# Mutating a nanobody against MntR

The target was the transcriptional regulator MntR from Planctomycetota.

Target sequence: METWKEFDQNVVTHSAAHHLMAIDDLIQKLGYARVSDVARQLNITRGSVSISLQPLKKAGLVVQDENRHIRLSGDGQALVDAIKTKRVLMQRFFDEILGVGAEQAEIDACKLEHLLSNATAQRLLSFLRFFDSDQVAARRTLDAWRQFDPTCDHQTQRCPSCESGVCLAQNVSESH

Starting nanobody, numbered sequentially along the chain: EVQLVESGGGLVQAGGSLRLSCVASGISIRYEILAWYRQPPGNERDWVATILGPFTEYADSVKGRFTVSRDNAKNTLYLQMNSLEPEDTATYYCWDDKRRIWGQGTLVTVSS

Modelled complex:
Amino acid sequence: METWKEFDQNVVTHSAAHHLMAIDDLIQKLGYARVSDVARQLNITRGSVSISLQPLKKAGLVVQDENRHIRLSGDGQALVDAIKTKRVLMQRFFDEILGVGAEQAEIDACKLEHLLSNATAQRLLSFLRFFDSDQVAARRTLDAWRQFDPTCDHQTQRCPSCESGVCLAQNVSESH
Amino acid sequence: EVQLVESGGGLVQAGGSLRLSCVASGISIRYEILAWYRQPPGNERDWVATILGPFTEYADSVKGRFTVSRDNAKNTLYLQMNSLEPEDTATYYCWDDKRRIWGQGTLVTVSS
Repeated sequence: METWKEFDQNVVTHSAAHHLMAIDDLIQKLGYARVSDVARQLNITRGSVSISLQPLKKAGLVVQDENRHIRLSGDGQALVDAIKTKRVLMQRFFDEILGVGAEQAEIDACKLEHLLSNATAQRLLSFLRFFDSDQVAARRTLDAWRQFDPTCDHQTQRCPSCESGVCLAQNVSESH
Repeated sequence: EVQLVESGGGLVQAGGSLRLSCVASGISIRYEILAWYRQPPGNERDWVATILGPFTEYADSVKGRFTVSRDNAKNTLYLQMNSLEPEDTATYYCWDDKRRIWGQGTLVTVSS
């Protein structure tokens, strides 16, 4: 399996995602989006935006009207909506389940939102709903998780971080 | 203030269809986790469906018959109910997951 090739495809999707989200943000804020507005928001040249828009237009995700205003198509809006909802899912998981804290959860969710597949997002929604339920199993699992001490005690020797030679529990408490 | 107001309930014959609406005020529904619940007479509230953006999930008892959707421009959540059965008789509630707020409910009665 060539995991590196999937990263390359995600990087291409990353640029497209950022352009689409910038267009959506600008339309919400200003009522319109022009190439110069997108360039300013993404801190890139207008030429770069124009080049990046061509495949988005060809894919049917954006349209540009007679006044050179850029708009999202229905498919483009759906893609932006999916990315932004993945942010909500990951933010809730990081904050409410992992206990990362609201500010860091938002930062991490924003970094990852365009990378998560729709299939994984659907499963994450189901997962969060299970833990929000009143089922005994969900309540017991969440209680047990919240009581679990994440500090590595070197006596277990079965911690995945210890096997890798990196103790992430110590690094997390020191770095941020 | 956040408010959820359901409407569209009524009396319908078995096999019929009905569409419920939930109008939200005080929040934008676009990126919120929203759900439909129902409370049959004399019973507790049961989960029906959940929506978050393009992602939906349904209780097994309603899969294939009910569809949850939203209209972001109208800030409105919908529940399209098809092939209704007498067991679907309940008060239907809209729910905001983050704020844990219920609407007032709308009664659906399905007659034989």

All structures and binding outcomes here were computed predictions, and none was measured.

## The CDR1 and CDR2 contacts

The mutant Y31->I/E57->R underperformed the starting template by a wide margin in silico. The binder's Y31, in CDR1, had hydrogen-bonded to target D81 and lain against K84 and T85. Its E57, in CDR2, had made a hydrogen bond to target S126 and a salt bridge to R129. The mutant could not be placed reliably. Losing the ring or facing R129 with another positive charge could each have been responsible.

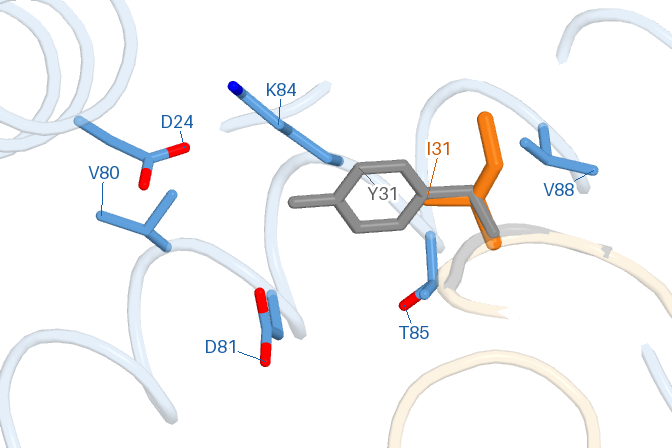
Y31->I overlaid on the template's pose, with the old side chain in gray, the new one in orange and target residues, including D81, K84 and T85, in blue. Only one of the repeated predictions is pictured each time, with dashes for its possible hydrogen bonds; the text counts only contacts that most of the models share.

F55->L, in CDR2, outperformed the template in silico. The phenylalanine had rested against target T85, N118, A121 and Q122. Leucine exchanged N118 for L125 and kept the rest, while the binder's R30 gained a salt bridge to target D24. The smaller hydrophobic side chain may have fitted more closely between the target's helices. This mutant became the template.

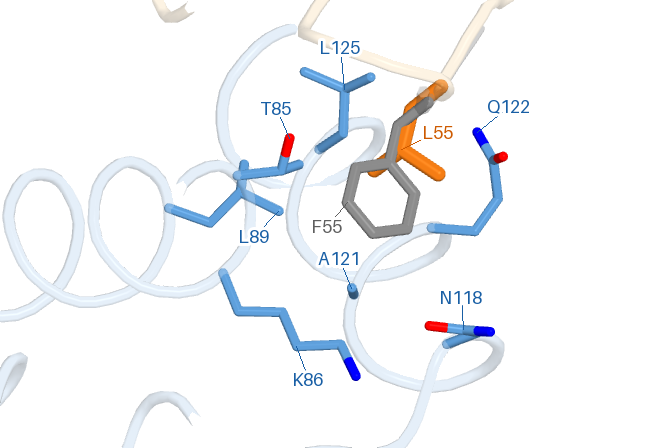
F55->L among target T85, N118, A121, Q122 and L125.

Next door, T56->D underperformed in silico. Both threonine and aspartate hydrogen-bonded to target Q122 through the backbone, so the contacts did not explain the decline.

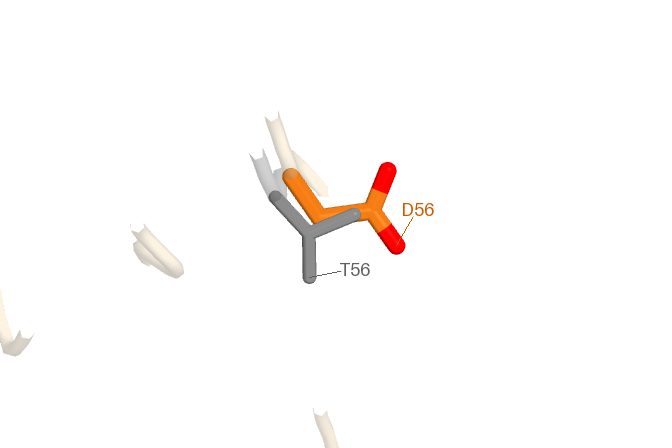
T56->D, with no target residue near enough to be drawn.

With P54->R, the design heavily underperformed in the calculations. This CDR2 proline had sat against target T85, and the mutant had no dependable binding geometry. Proline is compact and restricts the backbone, so a long, charged arginine may have crowded the helix or loosened the loop.

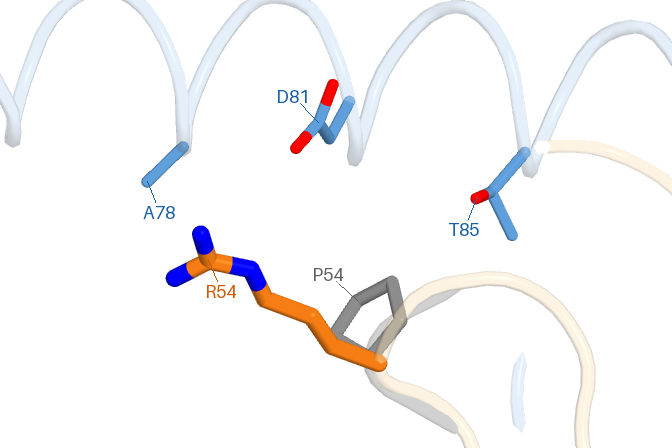
P54->R beside target A78, D81 and T85.

Y31->K/K98->F also underperformed badly in silico. In the template, Y31 lay against target D81 and K84, whereas K98 in CDR3 only grazed target R92. The mutant's placement was uncertain. The more extensive contacts at position 31 made the lost ring the likelier cause, but the two mutations were not separated.

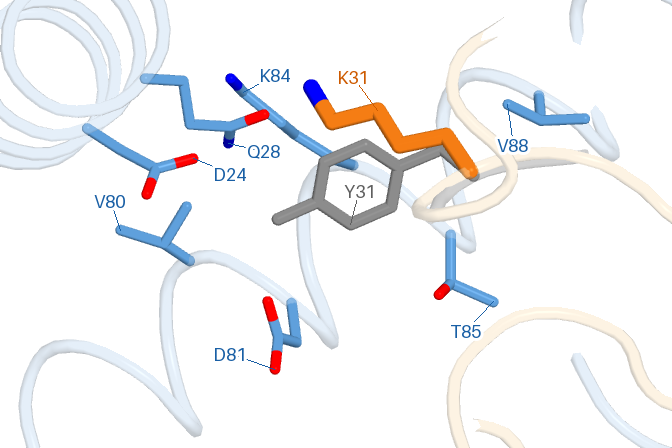
Y31->K superimposed on the template's pose, near target D81, K84 and V88.

The pair R30->Q/L52->Q fell far below the template in silico and gave no trustworthy complex. The binder's R30 had formed salt bridges with target D24 and D81, and its L52 had nestled against target T85, V88 and L89. Glutamine removed a complementary charge at one site and brought a polar amide to a largely hydrophobic patch at the other. Either could have been costly.

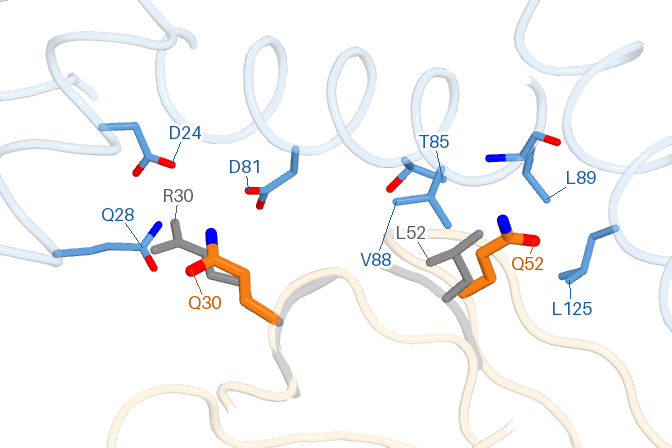
R30->Q/L52->Q overlaid on the template's pose, with target D24, D81, T85, V88 and L89.

For P54->V/L55->K, the computed result was a large underperformance. The binder's P54 had touched target T85, and its L55 had contacted T85, A121, Q122 and L125. No convincing arrangement emerged for the mutant. Burying a lysine charge without a partner is generally unfavorable, although replacing proline may also have disturbed the loop.

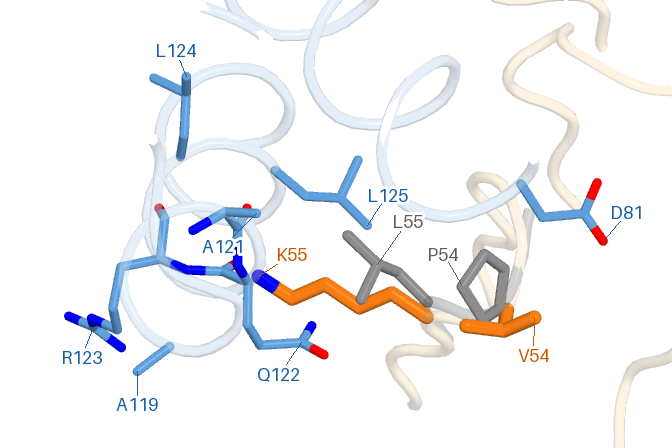
P54->V/L55->K laid onto the template's pose, near target D81, A121, Q122 and L125.

T56->Q/E57->W sharply underperformed in silico, leaving the binding mode unresolved. The backbone hydrogen bond from T56 to target Q122 could in principle have survived a new side chain. Tryptophan, however, could not reproduce the salt bridge from E57 to target R129, and it added considerable bulk near S126. This suggested a need for the acid, though a cost at position 56 remained possible.

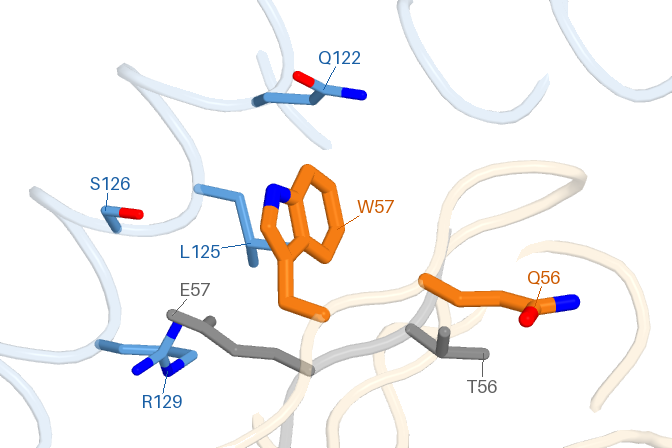
T56->Q/E57->W beside target Q122, L125, S126 and R129.

## The L125 patch and the surface around D81

The conservative pair L55->I/R100->K underperformed the template in silico. Isoleucine touched the same target residues as leucine. In CDR3, R100 had only brushed target D132, while lysine formed a salt bridge with it but also approached the positive R92. That repulsion, or a poorer fit of the β-branched isoleucine, may have outweighed the new ion pair.

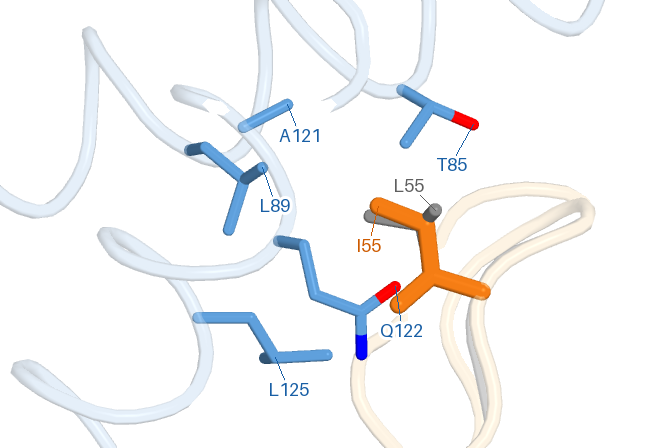
L55->I among target T85, L89, A121, Q122 and L125.

On its own, Y31->S underperformed in the predictions. Serine lost the tyrosine's hydrogen bond to target D81 and its packing against D81 and K84, making just a glancing contact with V88. The binder's R30 also came near the like-charged target K84. Serine still had a hydroxyl, but it was apparently too short to cover the surface that the ring had occupied.

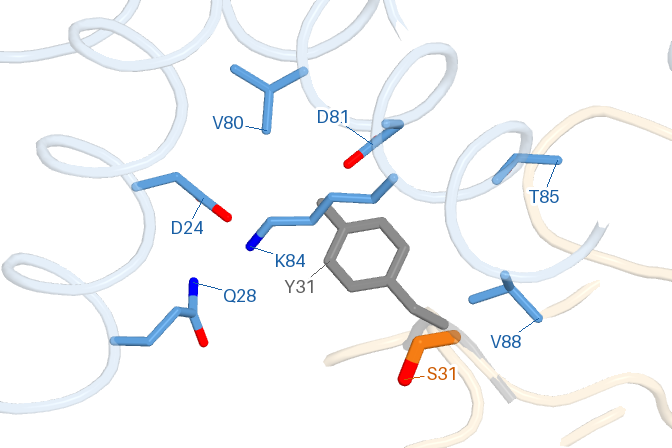
Y31->S near target D81, K84, T85 and V88.

R30->D/K98->S underperformed severely in silico, and its position on the target could not be established. Aspartate put a negative charge where the binder's R30 had paired with target D24 and D81, plausibly turning attraction into repulsion. The binder's K98 had made only marginal contact with target R92, but its replacement could not be excluded as a cause.

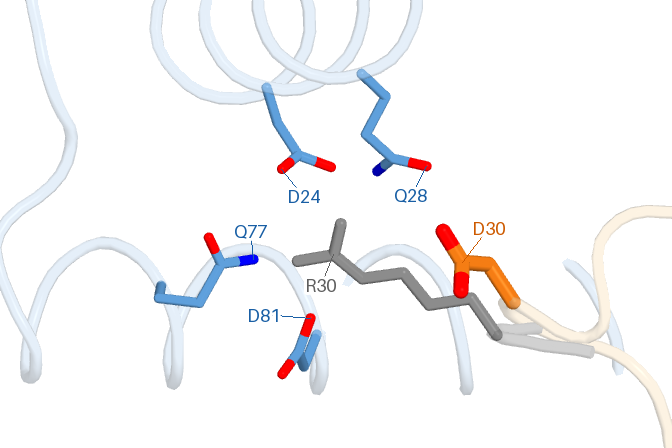
R30->D overlaid on the template's pose, with target D24, Q28, Q77 and D81.

The single mutation Y31->D underperformed in silico. Aspartate gave up the tyrosine's contacts with target D81 and scarcely reached K84 and V88, while the binder's P54 gained a contact with D81. No salt bridge to target K84 appeared. As with serine, the result suggested that this site favored a broad packing surface over a small polar group.

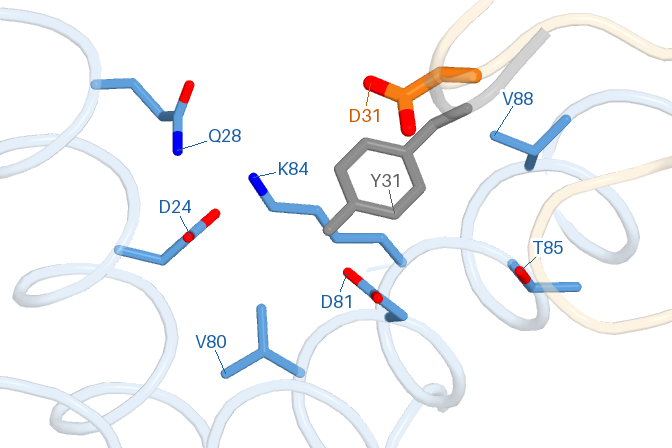
Y31->D near target D81, K84 and V88.

Back in CDR2, L55->T greatly underperformed the template in silico. Leucine had spanned target T85, A121, Q122 and L125, whereas the threonine mutant yielded no reliable complex. Threonine is shorter, more polar and β-branched. Taken with the phenylalanine, lysine and isoleucine mutants, this suggested that both hydrophobicity and shape mattered here.

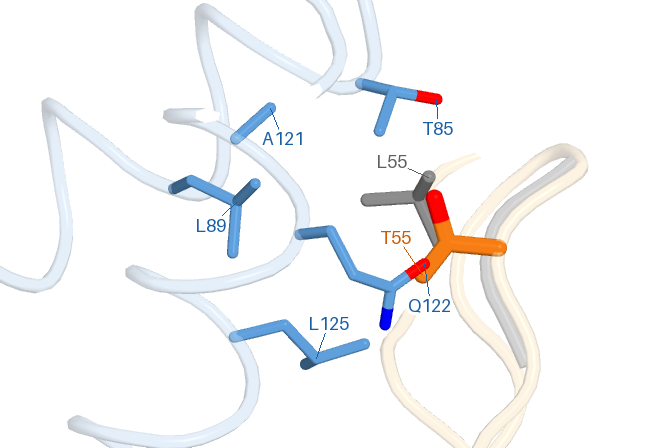
L55->T superimposed on the template's pose, among target T85, L89, A121, Q122 and L125.

Y31->F/E57->P underperformed by a large margin in silico, with no well-defined bound arrangement. Phenylalanine kept the ring but could not hydrogen-bond to target D81. Proline removed the side chain that had engaged target S126 and R129, and it may have distorted the backbone. It was the more drastic substitution, though this pair alone could not assign the loss.

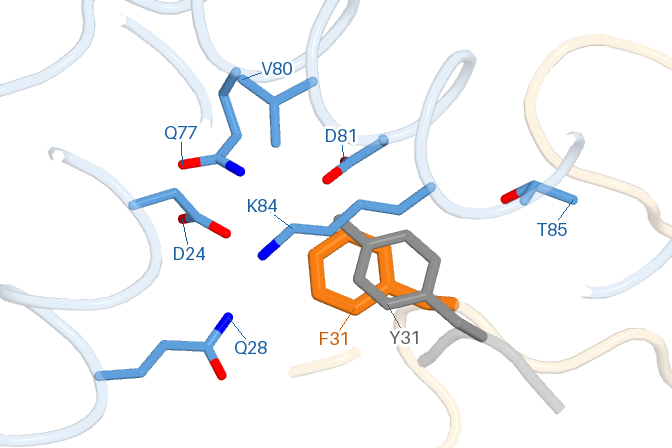
Y31->F beside target D81, K84 and T85.

## CDR1 and the region around R92

In CDR1, I33->P strongly underperformed in silico. Isoleucine had leaned against target L125, and the mutant could not be positioned with confidence. Proline offers less hydrophobic reach and has no backbone NH, so it may have both removed this contact and upset the nanobody's local structure.

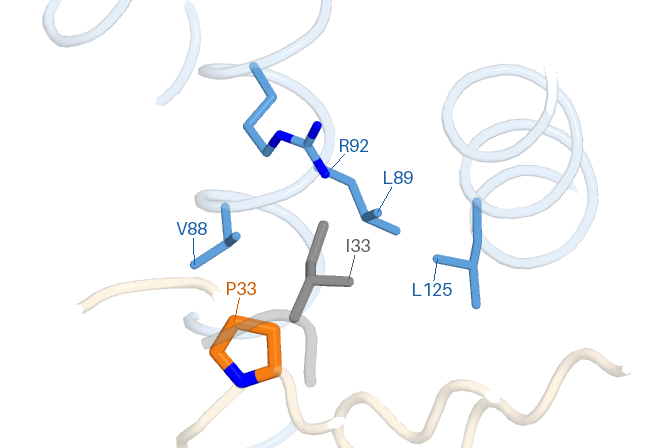
I33->P near target V88, L89, R92 and L125.

Combining mutations as Y31->K/T56->W led to a steep computed underperformance. The template's Y31 had engaged target D81 and K84, and the backbone of its T56 had bonded to Q122. The mutant's contacts were too uncertain to interpret. Lysine again replaced the ring with a positive charge near target K84, but the bulky tryptophan might have contributed too.

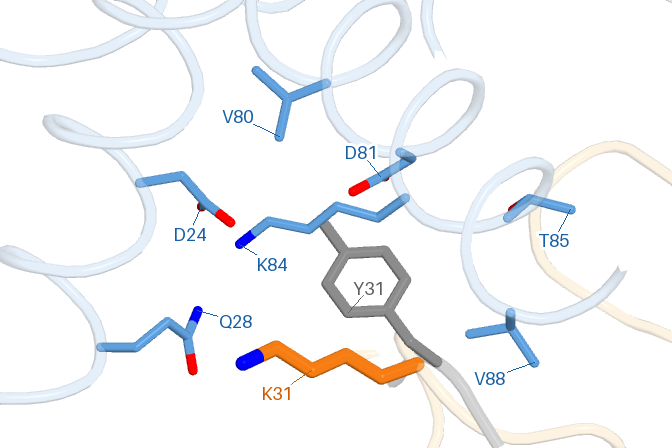
Y31->K beside target D24, D81, K84 and V88.

Y31->F/D97->S outperformed the template in silico and replaced it. Phenylalanine preserved the packing against target D81 and K84 without the hydrogen bond, which suggested that the earlier Y31->F/E57->P loss owed more to proline. In CDR3, D97 had formed a salt bridge with target R92 while sitting close to the like-charged D132. Neutral serine hydrogen-bonded to both. The binder's W95 also gained contact with D132, although its R30 came near the positive target K84. Relief of the repulsion between acids was a plausible reason for the gain, but neither mutation was tested alone.

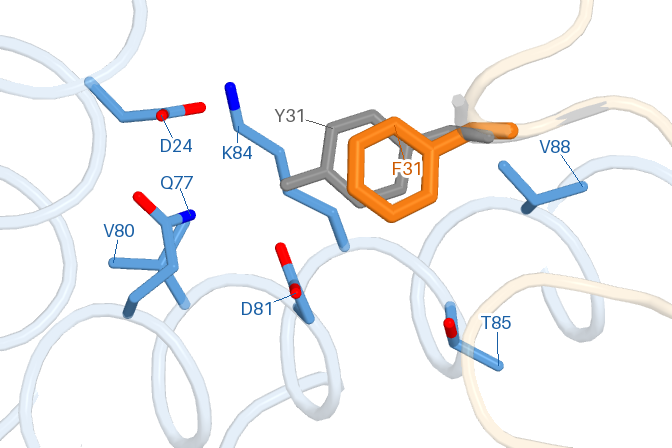
Y31->F among target V80, D81, K84, T85 and V88.

## The whole interface

The best design carried Y31->F/F55->L/D97->S. It far outperformed the starting nanobody in silico, and its interface was predicted with confidence.

Final sequence: EVQLVESGGGLVQAGGSLRLSCVASGISIRFEILAWYRQPPGNERDWVATILGPLTEYADSVKGRFTVSRDNAKNTLYLQMNSLEPEDTATYYCWDSKRRIWGQGTLVTVSS

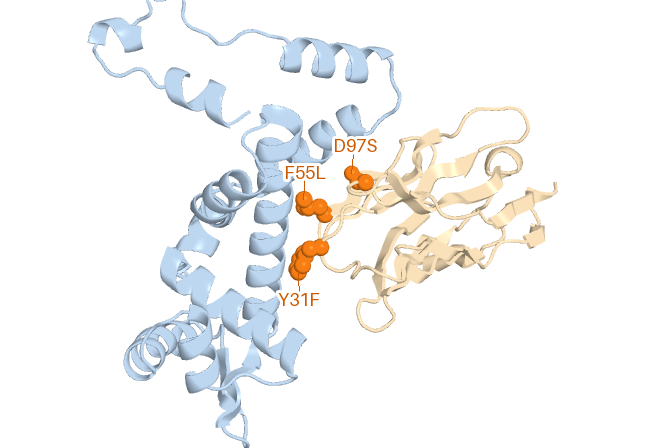
The final complex, with the target in pale blue, the binder in pale orange and the side chains from Y31->F/F55->L/D97->S as orange spheres.

The predictions favored a hydrophobic center on the binder, with I33, L52, P54 and L55 covering the target's helices around T85, V88, L89, A121 and L125. Leucine was the best residue tried at position 55, and it gave the only improvement traced to a single mutation. Position 31 appeared to need an aromatic ring against target D81 and K84, with the hydroxyl dispensable.

Around that center, the favored design matched the target's charges. A positive R30 faced target D24 and D81, a negative E57 faced R129, and R100 paired with D132. A small, neutral S97 bonded to the oppositely charged target R92 and D132. These preferences were less certain, because each position was changed only alongside another.

The predictions argued against small polar residues at binder position 31, proline at 33, arginine at 54, threonine at 55 and aspartate at 56. More tentatively, they also disfavored lysine at 31 or 55, a polar residue at 52, and removing or reversing the charges at 30 and 57.